Target, bovine SH3 domain-binding glutamic acid-rich-like protein 2: MVIRVFLASSSGFVAIKKKQQDVVRFLEANKIEFEEVDITMSEEQRQWMYKNIPPEKKPAQGNPLPPQIFNDDQYCGDYDSFFESKESNTVFSFLGLKSQLASKAES

Starting nanobody, numbered sequentially along the chain: EVQLVESGGGLVQPGRSLTLSCAASGSSISTLKMGWYRQAPGKQRELVAAILYEKTNYADSVKGRFTISRDNAKNSIYLQMNSLRPEDTALYYCARISIITGEALYWGQGTQVTVSS

All structures and binding effects here are computed, and would need confirming by experiment.

## Candidate 1: position 100

Put simply, changing Ile100 to Leu in CDR3 is predicted to make the binder stick less tightly. Ile100 rests against target Leu7, Gln20, Gln21 and Val24, and its backbone hydrogen-bonds to target Glu36. With Leu, no reliable binding arrangement emerges. Both side chains are hydrophobic and equal in size, so the position of the branch may matter in this setting. The starting design remains the baseline.

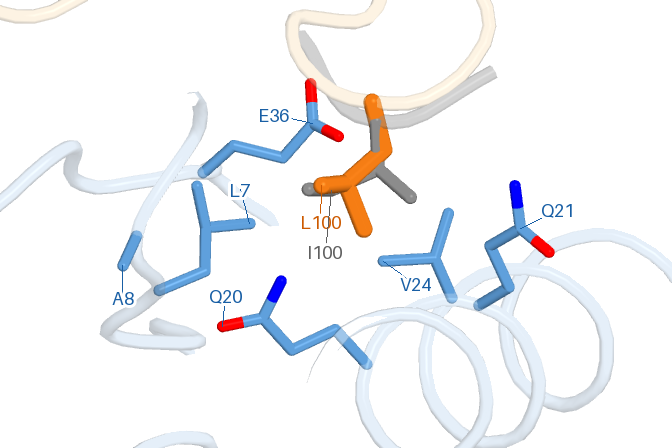
Binder Ile100 to Leu, with the old side chain gray, the new one orange, and target residues including Leu7, Gln20 and Val24 blue. Only one of the repeated predictions is pictured each time, with dashes for its possible hydrogen bonds; only those that persist from model to model count as bonds in the text.

## Candidate 2: positions 28, 52 and 101

Ser28 to Thr, Leu52 to Gln and Thr101 to Ser, when placed in the baseline, shift predicted binding slightly for the better. Binder Leu52 lies against target Asp38 and Met41, whereas the Gln amide hydrogen-bonds to Asp38. Binder Thr101 only grazes target Val24 and Arg25, while Ser hydrogen-bonds to target Glu28. Position 28 hardly reaches target Glu35 either way. The two new bonds to carboxylates could explain the gain, though no change is isolated. All three carry forward.

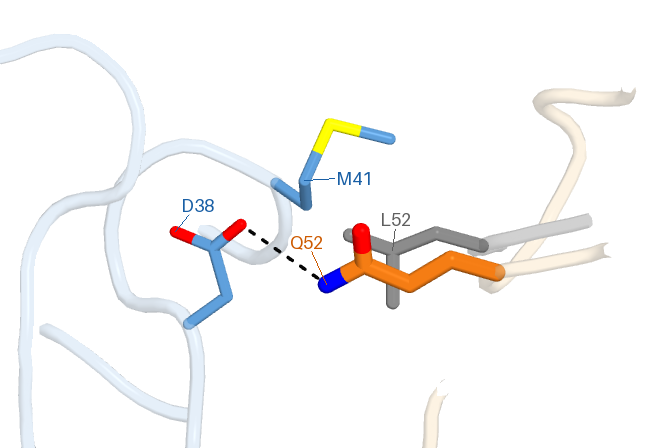
Binder Leu52 to Gln beside target Asp38 and Met41.

## Candidate 3: positions 32, 52 and 100

Here's my read on Leu32 to Arg, Gln52 to Tyr and Ile100 to Leu: probably no real difference in predicted affinity. Binder Arg32 forms a salt bridge with target Glu35, Tyr52 keeps the bond to target Asp38 and touches Met41, and Leu100 retains most of the Ile contacts. Elsewhere, binder Arg96 moves its salt bridge from target Glu36 to Glu35, and binder Tyr106 gains contacts while Ser27 and Tyr53 lose some. Gains and losses may cancel, and Leu100 appears tolerable in this company. The baseline stays.

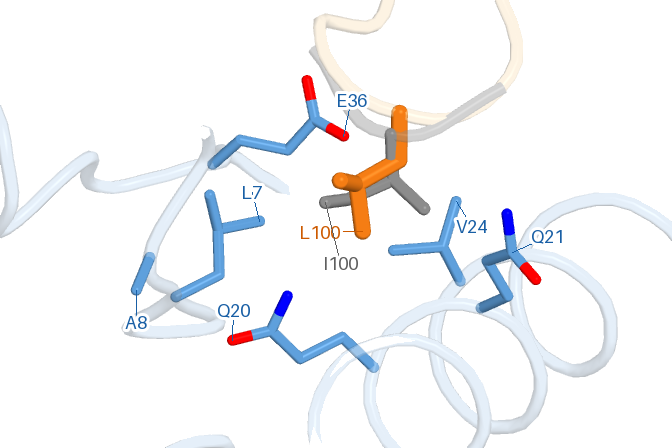
Binder Ile100 to Leu among target Leu7, Gln20, Gln21, Val24 and Glu36.

## Candidate 4: positions 32, 99 and 105

Together, Leu32 to Ala, Ile99 to Lys and Leu105 to Glu are predicted to make the binder hold much less tightly. In the baseline, Leu32 touches target Glu35, Ile99 meets target Leu7, Ser9 and Glu36, and Leu105 covers target Glu28 and Phe34. The candidate cannot be placed with confidence. Ala offers less surface, and Glu may be repelled by target Glu28, but the effects cannot be separated. None is kept.

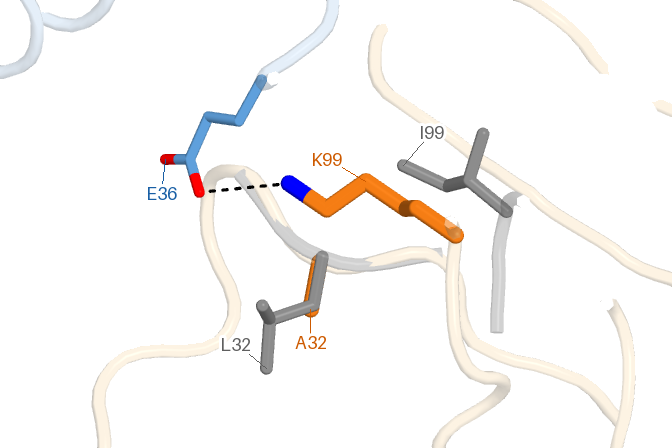
Binder Ile99 to Lys and Leu32 to Ala with target Glu36, the old binder laid onto the new pose.

## Candidate 5: position 101

Ser101 to Phe, placed in the baseline, gives modelled binding a slight favorable shift. The hydrogen bond to target Glu28 goes, and the ring settles against target Gln21, Val24 and Arg25. Binder Val2 also gains a backbone hydrogen bond to target Glu33. Covering the valine and its neighbors' carbon chains on this helix seems worth a little more than one polar bond. Phe101 joins the baseline.

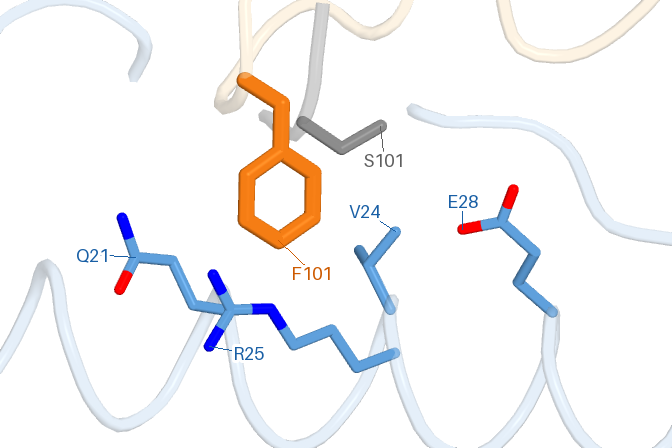
Binder Ser101 to Phe with target Gln21, Val24, Arg25 and Glu28.

## Candidate 6: positions 53, 98 and 101

My read on Tyr53 to Leu, Ser98 to His and Phe101 to Trp: probably a large loss in computed affinity. Baseline Tyr53 contacts target Met41 and Ser42, Ser98 hydrogen-bonds to target Glu36, and Phe101 lies on the helix. No dependable complex is found after the changes. His may be too bulky to replace the small hydroxyl, or Trp may fit poorly, but the cause is unresolved. The baseline stands.

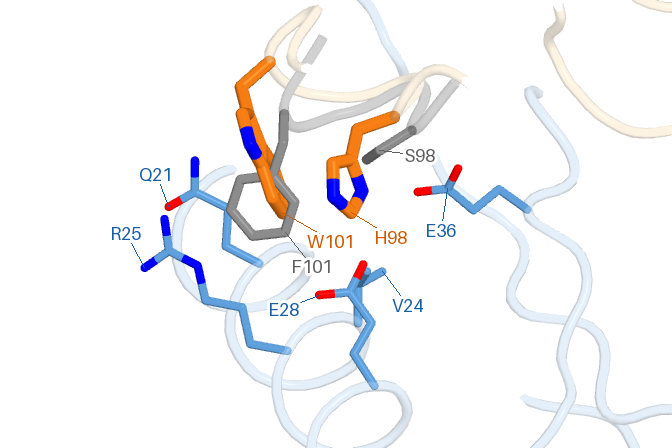
Binder Phe101 to Trp and Ser98 to His near target Gln21, Val24, Arg25, Glu28 and Glu36.

## Candidate 7: positions 52, 100 and 101

Put simply, Gln52 to Phe, Ile100 to Phe and Phe101 to Ser are expected to loosen the binder's grip greatly. Its position on the target becomes uncertain. Phe52 cannot supply the hydrogen bond from Gln to target Asp38, and Phe100 may crowd target Leu7, Gln20 and Gln21. Ser101 is only slightly behind Phe in candidate 5, which points toward the other two changes or the combination. All are dropped.

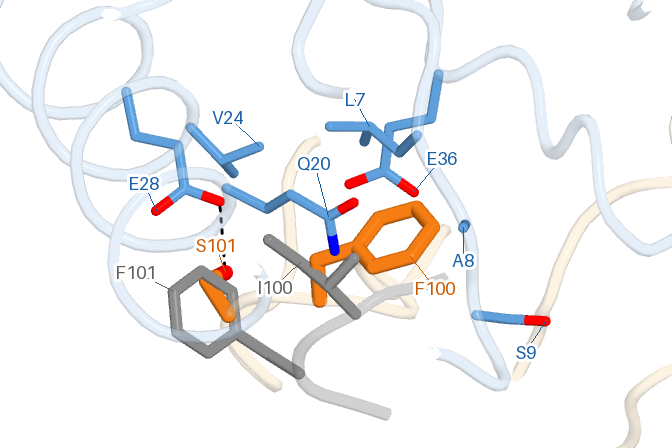
Binder Ile100 to Phe and Phe101 to Ser with target Leu7, Gln20, Val24 and Glu28.

## Candidate 8: position 32

Leu32 to Arg, placed alone in the baseline, shifts predicted binding sharply for the worse. Leu rests on target Glu35, and Arg yields no trustworthy arrangement. Since Arg pairs with that same glutamate in candidate 3, its effect seems to depend on the surrounding binder residues. The contacts do not explain the loss. Leu32 stays.

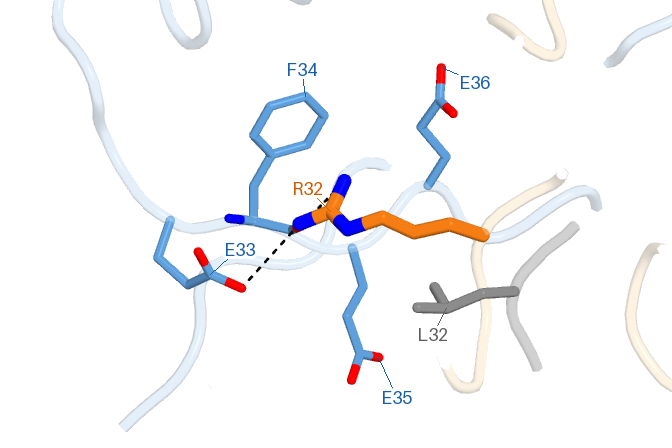
Binder Leu32 to Arg beside target Glu33, Phe34, Glu35 and Glu36.

## Candidate 9: positions 32 and 99

Here's my read on Leu32 to Lys and Ile99 to Lys: probably a gain in predicted affinity. The binder shifts on the target. Position 32 leaves target Glu35 to lie against Phe34 and hydrogen-bond to its backbone. Where Ile99 touches target Leu7, Ser9, Glu36 and Asp38, Lys keeps only Ser9.

Binder Thr31 now also bonds to the target Phe34 backbone, and binder Tyr53 to target Glu35. In exchange, binder Gln52 loses target Asp38 and Met41, and binder Val2 loses target Glu33. Added positive charge plausibly suits this acidic surface, but neither Lys forms a salt bridge, so the benefit may come from the new seating as a whole. Both changes enter the baseline.

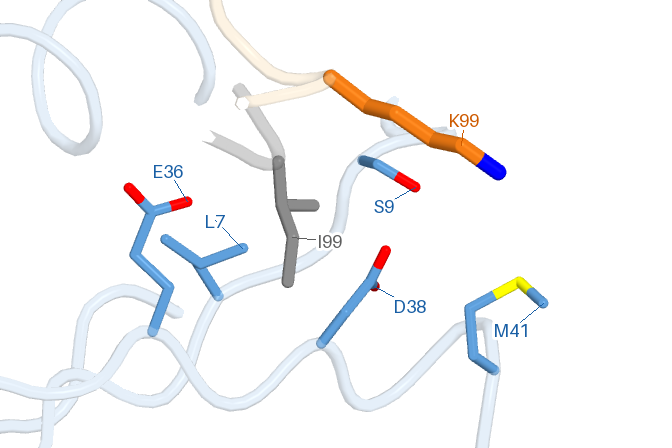
Binder Ile99 to Lys with target Leu7, Ser9, Glu36, Asp38 and Met41.

## Candidate 10: positions 32, 55 and 100

In short, Lys32 to Arg, Lys55 to Arg and Ile100 to Phe make the modelled binder stick far less tightly. Baseline Lys32 bonds to target Phe34, Lys55 has no steady partner, and Ile100 nestles among target Leu7, Ser9, Gln20, Gln21 and Val24. The candidate finds no convincing placement. Charge is unchanged, so bulk or shape at 32 or 100 is a likelier cause. Nothing carries forward.

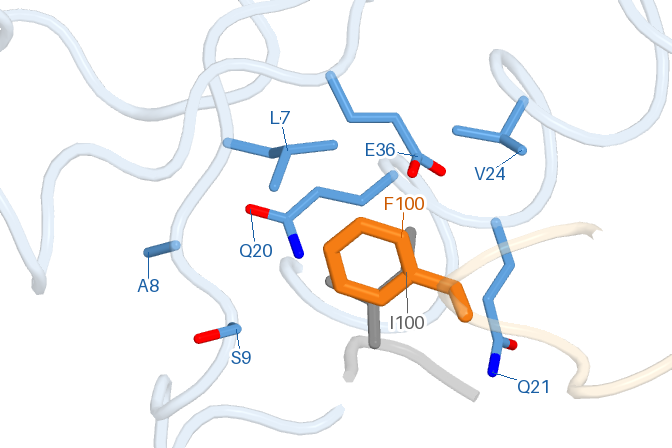
Binder Ile100 to Phe among target Leu7, Ser9, Gln20, Gln21 and Val24.

## Candidate 11: position 99

Changing Lys99 back to Ile in the baseline moves computed binding strongly in the unfavorable direction. Lys99 touches only target Ser9, yet without it the complex is no longer well defined. That small contact does not account for the loss. Ile serves in earlier baselines with Leu32, so the two lysines may work as a pair, perhaps through longer-range attraction to the target. Lys99 stays.

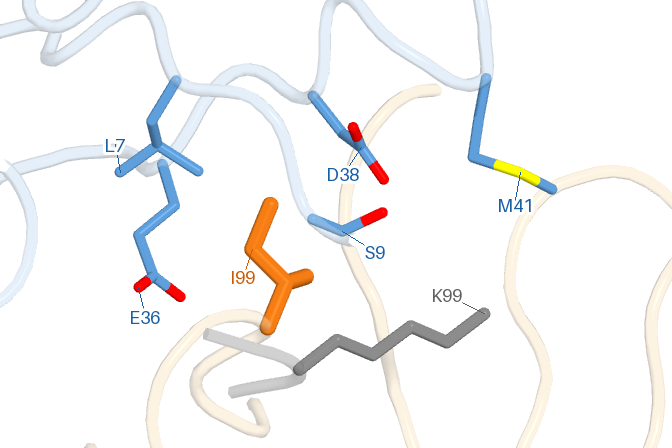
Binder Lys99 to Ile with target Leu7, Ser9, Glu36 and Asp38.

## Candidate 12: position 52

My read on Gln52 to Phe: probably a steep drop in predicted affinity. Gln52 now only brushes target Glu35 and Glu36, and Phe leaves the binding geometry unresolved. A nonpolar ring may sit badly beside these acids, although Leu and Tyr are accommodated before the binder shifts. The contacts offer no firm explanation. Gln52 is retained.

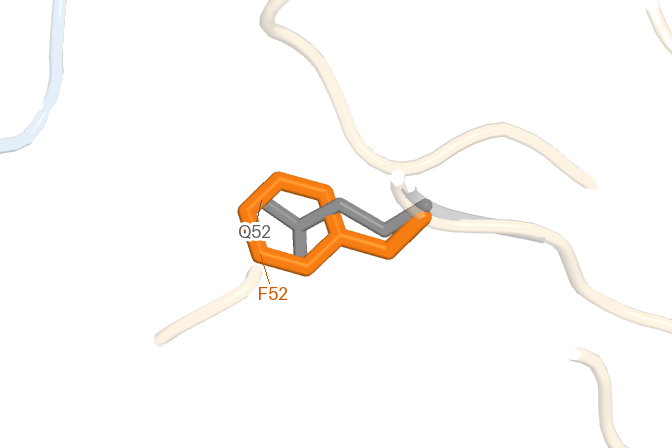
Binder Gln52 to Phe, the old binder laid onto the new pose, with no target residue near enough to draw.

## Candidate 13: positions 55, 97 and 105

Put simply, Lys55 to Arg, Ile97 to Gly and Leu105 to Gln are predicted to weaken binding greatly. Of the three original residues, only Leu105 has a steady contact, with target Glu28. No reliable complex results. Gly might make CDR3 too flexible, or Gln might replace the Leu packing poorly, but neither is tested alone. The baseline is unchanged.

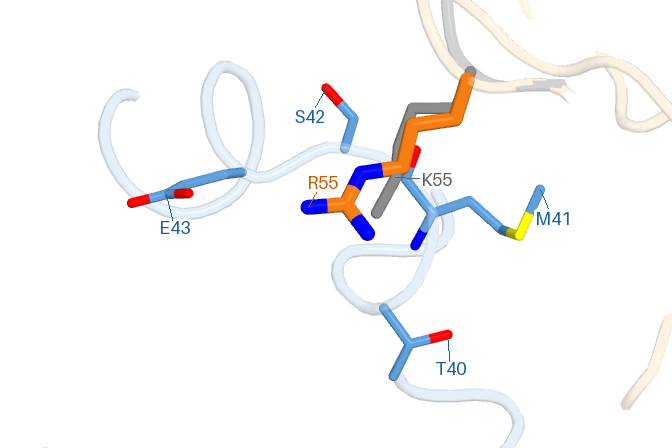
Binder Lys55 to Arg near target Thr40, Met41, Ser42 and Glu43, the old binder laid onto the new pose.

## Candidate 14: position 100

Ile100 to Tyr, when placed in the baseline, shifts expected binding very unfavorably. Ile fits between target Leu7 and the helix carrying Gln20, Gln21 and Val24, with a backbone hydrogen bond to Gln21. Tyr gives no credible fit. As with both Phe100 candidates, an aromatic ring may be too large for this spot. Ile100 remains.

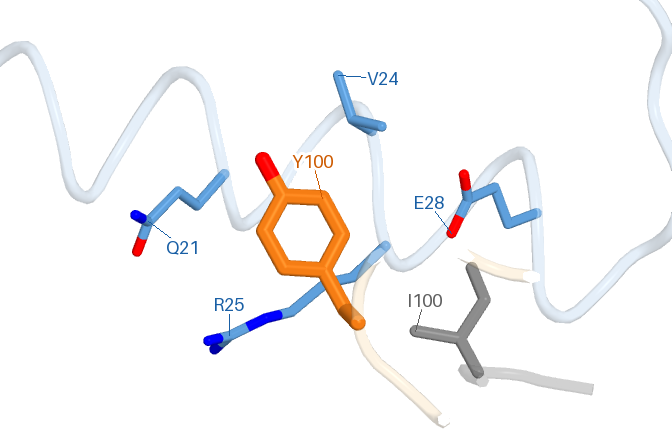
Binder Ile100 to Tyr with target Gln21, Val24, Arg25 and Glu28, the old binder laid onto the new pose.

## Candidate 15: position 96

Here's my read on Arg96 to Asn: probably a large loss in modelled affinity. Arg96 makes salt bridges to target Glu28 and Glu36, and with Asn the binder has no clear resting place. A short, neutral amide presumably lacks both the reach and the charge to link those acids. The change is discarded.

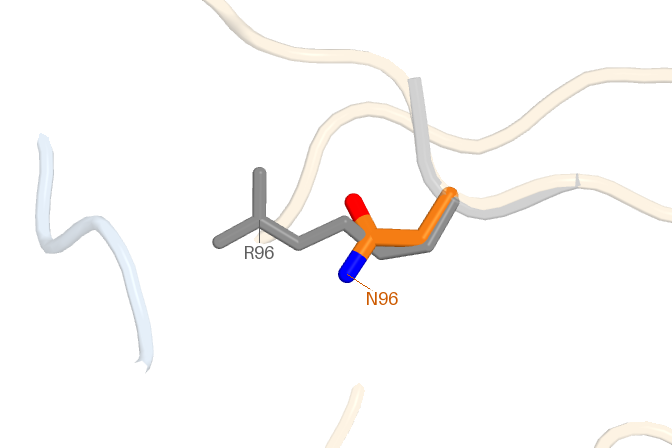
Binder Arg96 to Asn, the old binder laid onto the new pose, with no target residue close enough to show.

## Final design

The best design overall is candidate 9: EVQLVESGGGLVQPGRSLTLSCAASGSTISTKKMGWYRQAPGKQRELVAAIQYEKTNYADSVKGRFTISRDNAKNSIYLQMNSLRPEDTALYYCARISKIFGEALYWGQGTQVTVSS

It carries Ser28 to Thr, Leu32 to Lys, Leu52 to Gln, Ile99 to Lys and Thr101 to Phe. It is predicted to bind far better than the start, with moderate confidence in the modelled interface.

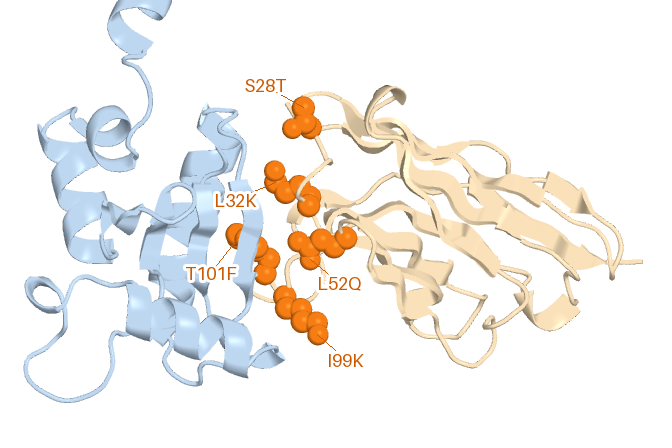
The final complex, with the target pale blue, the binder pale orange and side chains that differ from the start as orange spheres.

## What this target wants

The predictions favor a CDR3 that combines hydrophobic packing with partners for the target's acids. Compact, branched Ile100 fits between target Leu7 and the helix, aromatic Phe101 covers target Gln21, Val24 and Arg25, and Leu105 rests on target Glu28. Long, positive Arg96 bridges target Glu28 and Glu36, while small, polar Ser98 also bonds to Glu36.

Along the target strand, they favor hydrogen bonds from binder Thr31 and Lys32 to the Phe34 backbone, and from binder Tyr53 to Glu35. Lys32 is best kept together with Lys99.

They argue against aromatic rings at binder position 100 and, in the final arrangement, against Phe52 or giving up Arg96 or Lys99. Even mild swaps such as Ile100 to Leu, or an added positive charge such as Arg32, fare differently depending on the rest of the binder.